The binder covers a surface of the sulfurtransferase complex subunit TusB, from a Candidatus Bathyarchaeota archaeon, where a helix and the C-terminal strand present aromatic and aliphatic side chains bordered by acidic ones.

Target sequence: MLLVVLGSGEEGERDALLEMIGRGTLLLLVHGACKFAADEGFREEARRRGVKLFALREDLEEGGLLDQKIDCVEVVDYDGWVRLLEGCESVFSWL

Starting antibody Fv: VH: QVQLQESGPGLVAPSQSLSITCTVSGFSLTNLSVNWVRQPPGKGLEWLGMISFFGKTSYNSALKSRLSISKDNSKSQVFLKMNSLHTDDTARYYCARVRRLVTDYWGQGTTVTVSS VL: DIVLTQSPASLSASVGETVTITCRASGNVGILLAWYQQKQGKSPQLLVYYISKLADGVPSRFSGSGSGTQYSLKINSLQPDDFGSYYCQHSYGNIYTFGGGTKLEIK

Predicted complex (target, then binder):
Amino acid sequence: MLLVVLGSGEEGERDALLEMIGRGTLLLLVHGACKFAADEGFREEARRRGVKLFALREDLEEGGLLDQKIDCVEVVDYDGWVRLLEGCESVFSWL
Amino acid sequence: QVQLQESGPGLVAPSQSLSITCTVSGFSLTNLSVNWVRQPPGKGLEWLGMISFFGKTSYNSALKSRLSISKDNSKSQVFLKMNSLHTDDTARYYCARVRRLVTDYWGQGTTVTVSS
Amino acid sequence: DIVLTQSPASLSASVGETVTITCRASGNVGILLAWYQQKQGKSPQLLVYYISKLADGVPSRFSGSGSGTQYSLKINSLQPDDFGSYYCQHSYGNIYTFGGGTKLEIK
Repeated sequence: MLLVVLGSGEEGERDALLEMIGRGTLLLLVHGACKFAADEGFREEARRRGVKLFALREDLEEGGLLDQKIDCVEVVDYDGWVRLLEGCESVFSWL
Repeated sequence: QVQLQESGPGLVAPSQSLSITCTVSGFSLTNLSVNWVRQPPGKGLEWLGMISFFGKTSYNSALKSRLSISKDNSKSQVFLKMNSLHTDDTARYYCARVRRLVTDYWGQGTTVTVSS
Repeated sequence: DIVLTQSPASLSASVGETVTITCRASGNVGILLAWYQQKQGKSPQLLVYYISKLADGVPSRFSGSGSGTQYSLKINSLQPDDFGSYYCQHSYGNIYTFGGGTKLEIK
């Protein structure tokens, strides 16, 4: 199982990454990428590719996004991030 | 079981290039990444760069113009090259394994002296 | 690049004392903060990772804490074997930057 940590808020980098990943990938949104949790088109494309989405609570709070309805994205705290890292043999950072 | 061993030239003249080989065992370079770190005598640790398991590199921005990291997965070797050496590049050079974004095993390091 | 400012640069303490070393990051590194111990003439060794998790074989008198941009390493009840240098490191963005180090010497 692959964990990818995406931190860049650039749509071009996001889209390039999505082309590289699919089923068996966990994708954690942090920093500037947390805004993509609220992007319906992005969530739909991730779902279509079989990618499971996560977003960091601390960064959603900083961006004012916690009160938004973000279907199909699991919100995790720092302990959840540790669990994701420990649950995946391969980890890739796109920050 | 996990081991990293650095091999370098020992003594190099200024303006020349440095080449160091890191030979690894107990893990695969196709699964895990490798850091390069140096330590000048009596000073702290300085990260130089990293090569990821799939071949992507990143470098210390202050040194990027002089650094090149590559690897040969089949030989279990990672290579560091640094051009245009100065006496300030005298240091102990380490390679270290990265797993799950943690630098967990270090080589013993090799000392490189840059002197006329 | 996110830089780490480590303090103090040097510290003298007696066996049995408790010490705290701090590390300030210029930006948020999340959980990607580790601590290394380096004894005189030896390679660095992983001590703490993910802010607060102890590496295998590390005694429980070591503890890491922090969040955001402020992190600490605490060593309770210092032993003779604890004297040496300590470094924080972040791994955010595939960049593995070290703090400047803290030299811990016997008083």

Binder residues are marked VH or VL and numbered sequentially along each chain; unmarked residues belong to TusB. All structures and outcomes here come from computation, not experiment.

VL Gly30 only grazes Tyr78 and Trp81. Should VL G30R be avoided?

Result: No, it greatly boosts predicted binding, and this variant becomes the incumbent, the best design so far. The arginine lies against His31, Tyr78 and Trp81 and forms a salt bridge with Asp59. Pairing a charge while covering aromatic rings probably outweighs the loss of VL Tyr92's packing against His31.

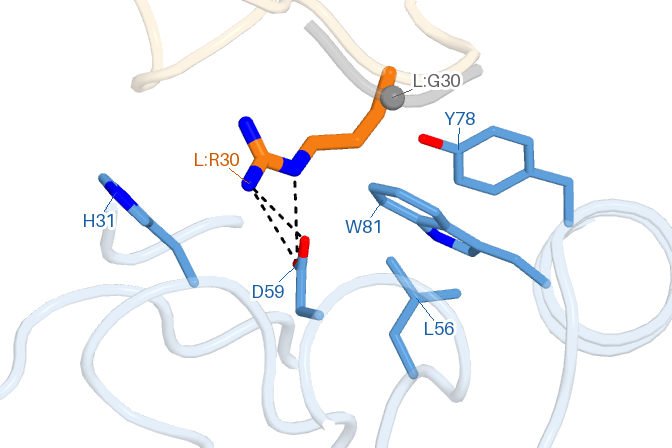
VL G30R beside His31, Asp59, Tyr78 and Trp81, with the old side chain gray, the new one orange and target residues blue. These views use one predicted model apiece and draw its polar contacts as dashes; a bond that most other predictions lack is treated as absent in the text.

VH Asn31 hydrogen-bonds through its backbone to Ser90, while VH Lys56 has no lasting contact. Where does VH N31R + VH K56N land relative to the incumbent?

Result: Above it in predicted binding, so both replacements carry forward. VH Arg31 keeps the backbone bond and adds a salt bridge to Glu89, while VH Asn56 brushes Met20 and Phe92. The charge pair may help, but neither replacement is tested alone.

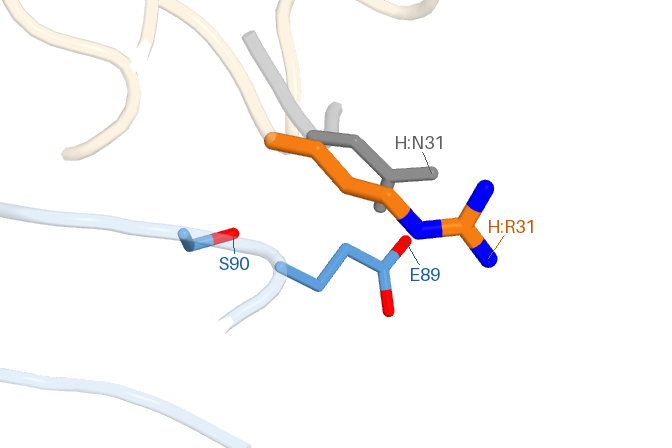
VH N31R beside Glu89 and Ser90.

VH Phe53 nestles against Leu2, Ser90, Val91 and Phe92. Could VH F53R give the binder a tighter hold?

Result: No, the modelled hold is much looser. The arginine still meets Leu2 and hydrogen-bonds to Ser90, and VH Arg100 gains a salt bridge with Glu89. These polar gains apparently cannot replace the ring's fit against a largely hydrophobic patch.

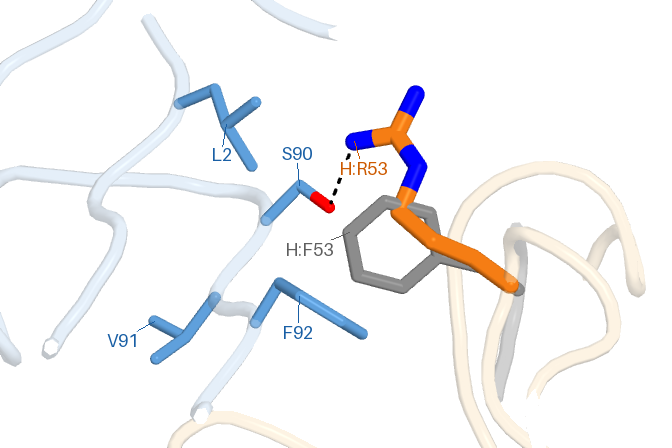
VH F53R with Leu2, Ser90, Val91 and Phe92.

VH Phe53 covers that same patch, and VH Leu101 touches Leu85, Val91 and Ser93. VL Arg30 holds Asp59 and the nearby rings, while VL Gly93 skims Leu95. Which way, if any, does binding move with VH F53W + VH L101T + VL R30V + VL G93Y?

Result: Sharply downward, by prediction. No reliable bound arrangement emerges, so contacts cannot explain the loss or assign it to one replacement.

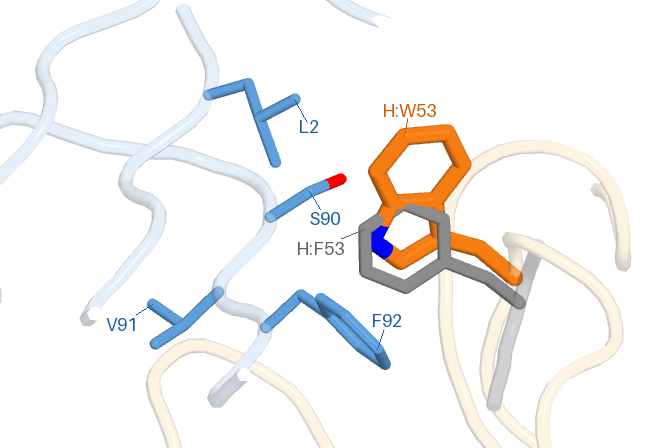
VH F53W with Leu2, Ser90, Val91 and Phe92.

VL Tyr92 hydrogen-bonds to His31 and rests against Leu95. Should VL Y92K be avoided?

Result: Yes, predicted binding drops steeply. The lysine finds no stable partner, and VL Asn94 loses a hydrogen bond to Ser93. A flexible, charged chain seems a poor substitute for a ring that both packs and positions a hydroxyl.

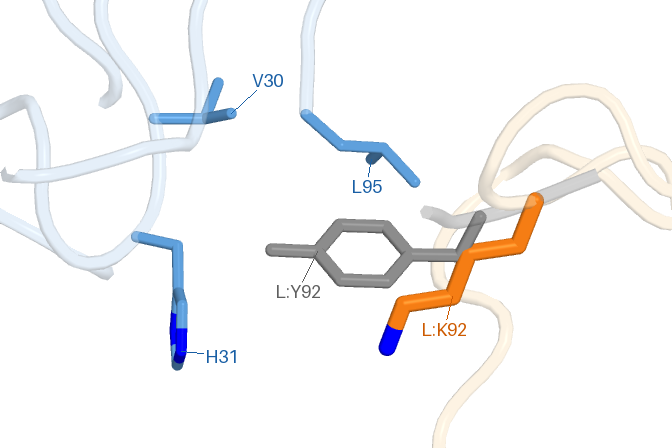
VL Y92K near Val30, His31 and Leu95.

VH Phe54 contacts Met20 and Phe92, VL Ile31 meets Tyr78 and Trp81, VL Leu32 touches Trp81, and VL Gly93 grazes Leu95. Where does VH F54I + VL I31L + VL L32V + VL G93S land against the incumbent?

Result: Far below it in computed binding. VH Ile54 retains only Phe92, VL Leu31 trades Tyr78 for Val82, and VL Val32 loses Trp81, although VL Ser93 now rests on Leu95. The hydrogen bond to His31 passes from VL Tyr92 to VL Arg30, and VH Ser52 and VH Arg100 lose packing against the strand. Thinner hydrophobic coverage is a plausible shared cause.

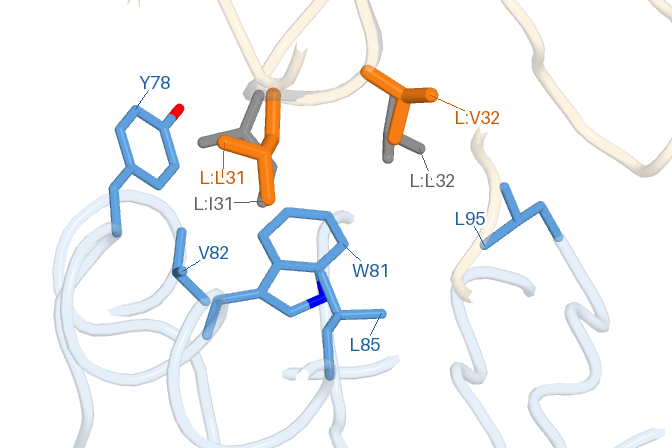
VL I31L + VL L32V near Tyr78, Trp81 and Val82.

VH Leu32 only just reaches Glu89. Could VH L32F tighten the binder's hold?

Result: No, a looser hold is predicted. The phenylalanine makes the same marginal contact, leaving the decline unexplained.

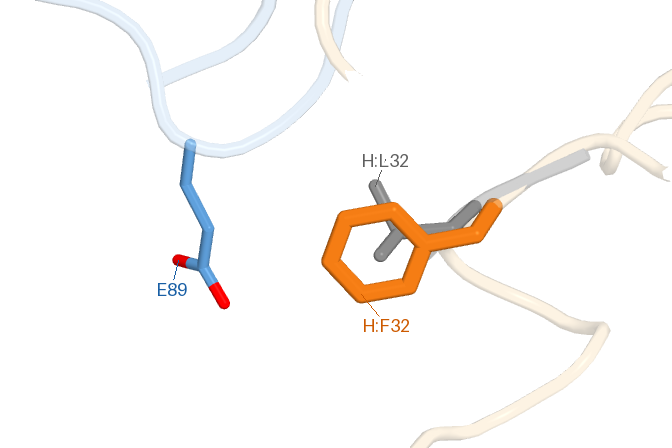
VH L32F beside Glu89.

VH Phe53 spans Leu2 and Ser90 through Phe92, while VH Asn56 brushes Met20 and Phe92. In which direction, if any, does VH F53V + VH N56R shift binding?

Result: Downward: predicted binding deteriorates. VH Arg56 settles against Phe92 and Trp94, but VH Val53 scarcely reaches Phe92. Valine is probably too small for this patch, though the two effects are not separated.

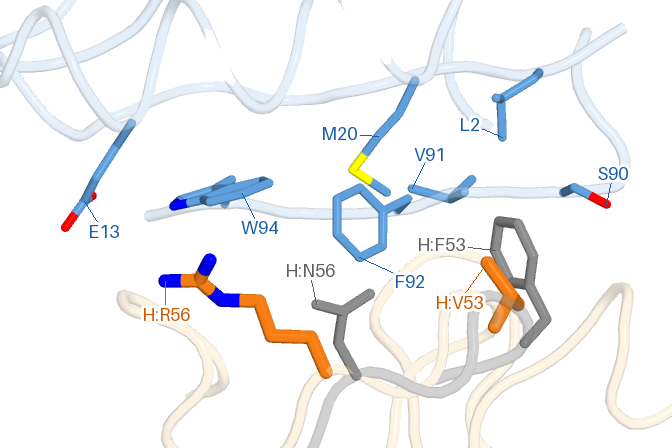
VH F53V + VH N56R near Leu2, Met20, Phe92 and Trp94.

VH Leu101 sits against Leu85, Val91 and Ser93. Should VH L101D be avoided?

Result: Yes, computed binding falls. The aspartate hydrogen-bonds to Ser93 but gives up the packing, and VL Asn94 loses a bond to that serine. Shedding water from a carboxylate beside nonpolar residues is likely costly.

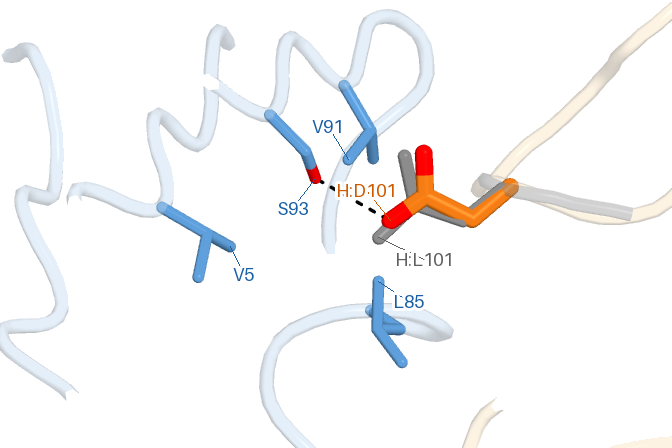
VH L101D with Leu85, Val91 and Ser93.

VL Tyr50 covers Val82 and Leu85, and VL Lys53 touches Val82 and pairs with Glu86. VL Asn94 hydrogen-bonds to Ser93, while VL Tyr96 has no persistent contact. Where does VL Y50V + VL K53R + VL N94K + VL Y96W stand relative to the incumbent?

Result: Above it in predicted binding, and all four replacements are kept. VL Lys94 exchanges the Ser93 bonds for a salt bridge with Glu13. VL Arg53 preserves the lysine's contacts, VL Val50 keeps only Val82, and VL Trp96 remains unengaged. Framework residue VL Tyr49 gains a hydrogen bond to Glu86, while VH Arg100 loses its Val91 contact and its bonds to the Leu85 and Cys88 backbones. Better pairing with the acidic border may explain the net gain, but no single replacement can be credited.

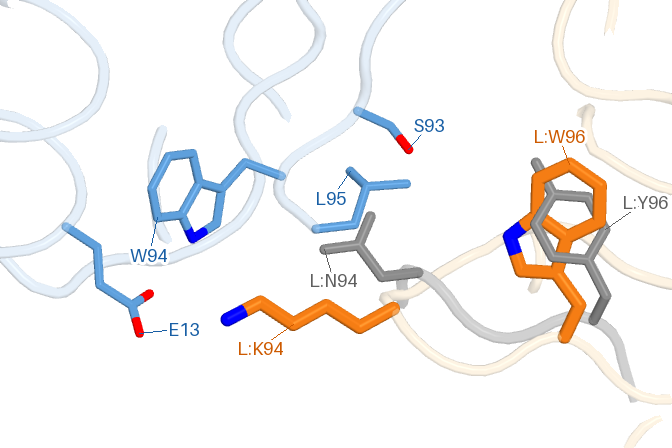
VL N94K + VL Y96W near Glu13, Ser93, Trp94 and Leu95.

VL Ile31 lies against Tyr78, Trp81 and Val82. Could VL I31Y give a tighter hold?

Result: No, the modelled hold stays similar, and the incumbent stands. The tyrosine leaves Val82, reaches Leu56 and hydrogen-bonds to Glu58. Among other shifts, VL Arg30 stops packing against Tyr78 and Trp81, so gains and losses seem to cancel.

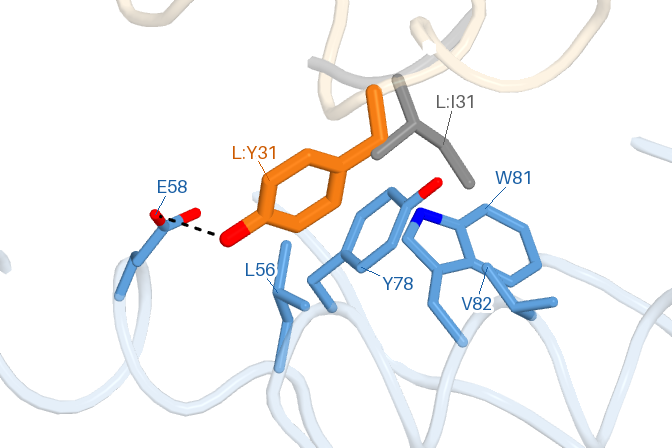
VL I31Y with Leu56, Glu58, Tyr78, Trp81 and Val82.

VL Tyr49 and VL Arg53 both engage Glu86, the latter also touching Val82. VL Tyr92 meets His31 and Leu95, and VL Gly93 skims Leu95. Which way, if any, does binding go with VL Y49L + VL R53Y + VL Y92G + VL G93E?

Result: Steeply downward, by prediction. The complex cannot be modelled with confidence, so the new contacts are unknown. Removing several polar partners at once may contribute.

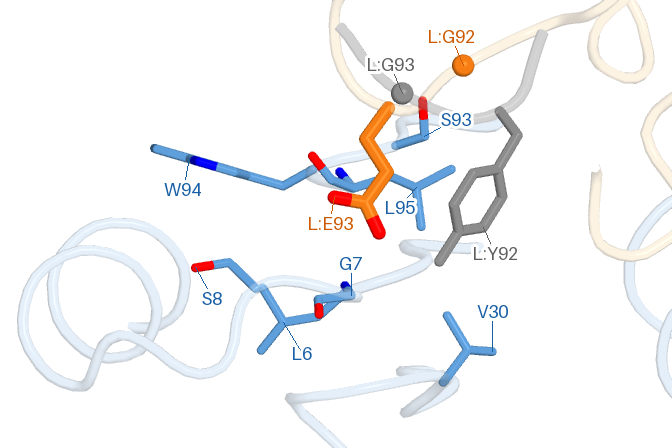
VL G93E + VL Y92G, overlaid on the earlier design's pose, near Val30, Ser93, Trp94 and Leu95.

VL Leu32 rests on Trp81, and VL Val50 on Val82. Should VL L32F + VL V50I be avoided?

Result: Yes, expected binding drops. Both larger residues keep their partners, but VL Arg30 loses packing with His31 and Trp81, and VH Leu101 with Ser93. The added bulk may unsettle the fit, despite a new hydrogen bond from VL Arg30 to Tyr78 and a salt bridge from VH Arg99 to Glu89.

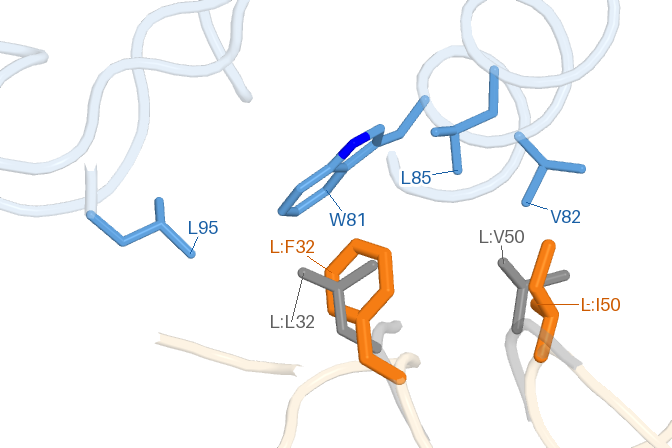
VL L32F + VL V50I near Trp81, Val82 and Leu85.

VL Leu32 has Trp81 as its sole packing partner. Where does VL L32V alone land against the incumbent?

Result: Far below it in predicted binding. The valine makes no sustained contact, and VH Leu101 slips off Ser93. New contacts elsewhere with His31 and Glu89 do not compensate, suggesting that reaching Trp81 matters and valine is too short.

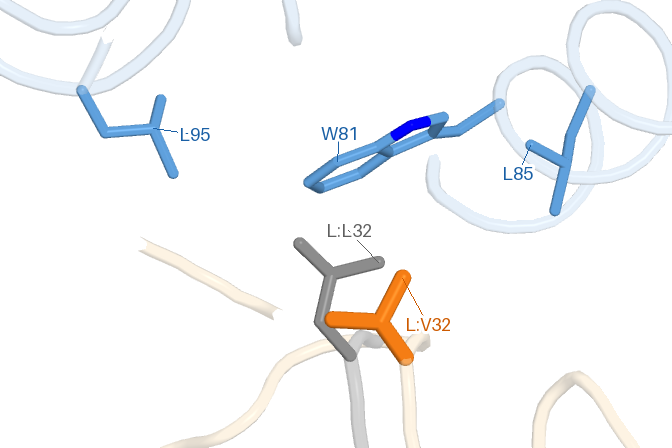
VL L32V with Trp81, Leu85 and Leu95.

VH Phe54 spans Met20 and Phe92, while VL Ile31 meets Tyr78, Trp81 and Val82. Could VH F54V + VL I31V strengthen the hold?

Result: No, the computed hold is far looser. VH Val54 loses Met20 and VL Val31 loses Val82. Shorter side chains probably leave gaps, though each one's share is unknown.

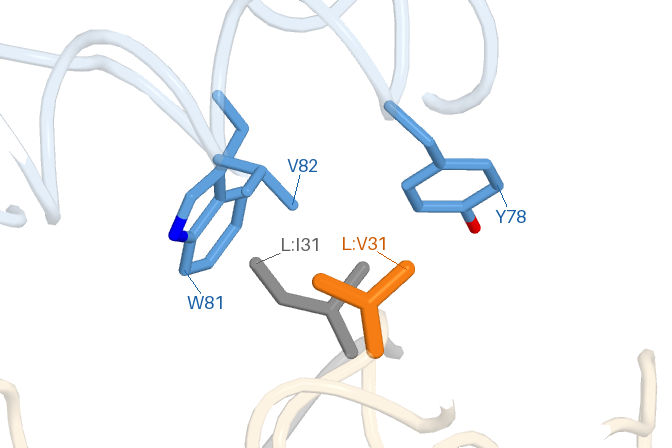
VL I31V beside Tyr78, Trp81 and Val82.

VH Arg100 lies along Glu86 and hydrogen-bonds to its backbone. In which direction, if any, does VH R100Y move binding?

Result: No clear change is predicted, so the arginine stays. The tyrosine gives up the hydrogen bond but covers both Leu85 and Glu86, apparently an even trade.

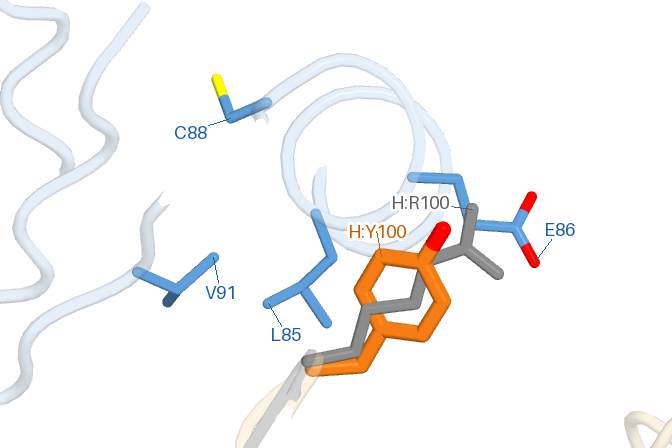
VH R100Y with Leu85, Glu86, Cys88 and Val91.

The best design overall carries VH N31R + VH K56N + VL G30R + VL Y50V + VL K53R + VL N94K + VL Y96W. Its interface is confidently modelled, and its predicted binding is far better than the starting design's.

Final sequence: VH: QVQLQESGPGLVAPSQSLSITCTVSGFSLTRLSVNWVRQPPGKGLEWLGMISFFGNTSYNSALKSRLSISKDNSKSQVFLKMNSLHTDDTARYYCARVRRLVTDYWGQGTTVTVSS VL: DIVLTQSPASLSASVGETVTITCRASGNVRILLAWYQQKQGKSPQLLVYVISRLADGVPSRFSGSGSGTQYSLKINSLQPDDFGSYYCQHSYGKIWTFGGGTKLEIK

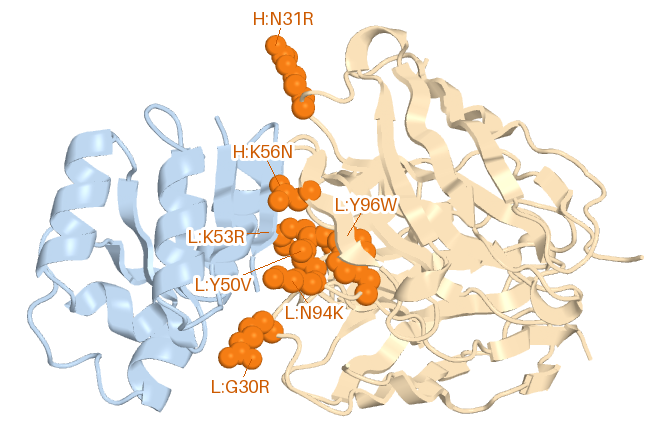
The final complex, with TusB pale blue, the binder pale orange and side chains that differ from the start as orange spheres.

Against TusB, the predictions favor a well-filled hydrophobic center: phenylalanines at VH 53 and probably VH 54 around Phe92, leucine at VH 101 against Leu85 and Val91, leucine at VL 32 reaching Trp81, and tyrosine at VL 92 between His31 and Leu95. Around that center they favor positive charges facing the target's acids. The clearest case is VL Arg30 with Asp59; VH Arg31 with Glu89, VL Arg53 with Glu86 and VL Lys94 with Glu13 have support only from combined replacements. Tyrosine is tolerated at VL 31 and VH 100 without predicted gain.

The predictions argue against putting charges in the hydrophobic center or shortening its side chains. Extra bulk is not automatically helpful either, as phenylalanine at VH 32 and the joint enlargement of VL 32 and VL 50 suggest.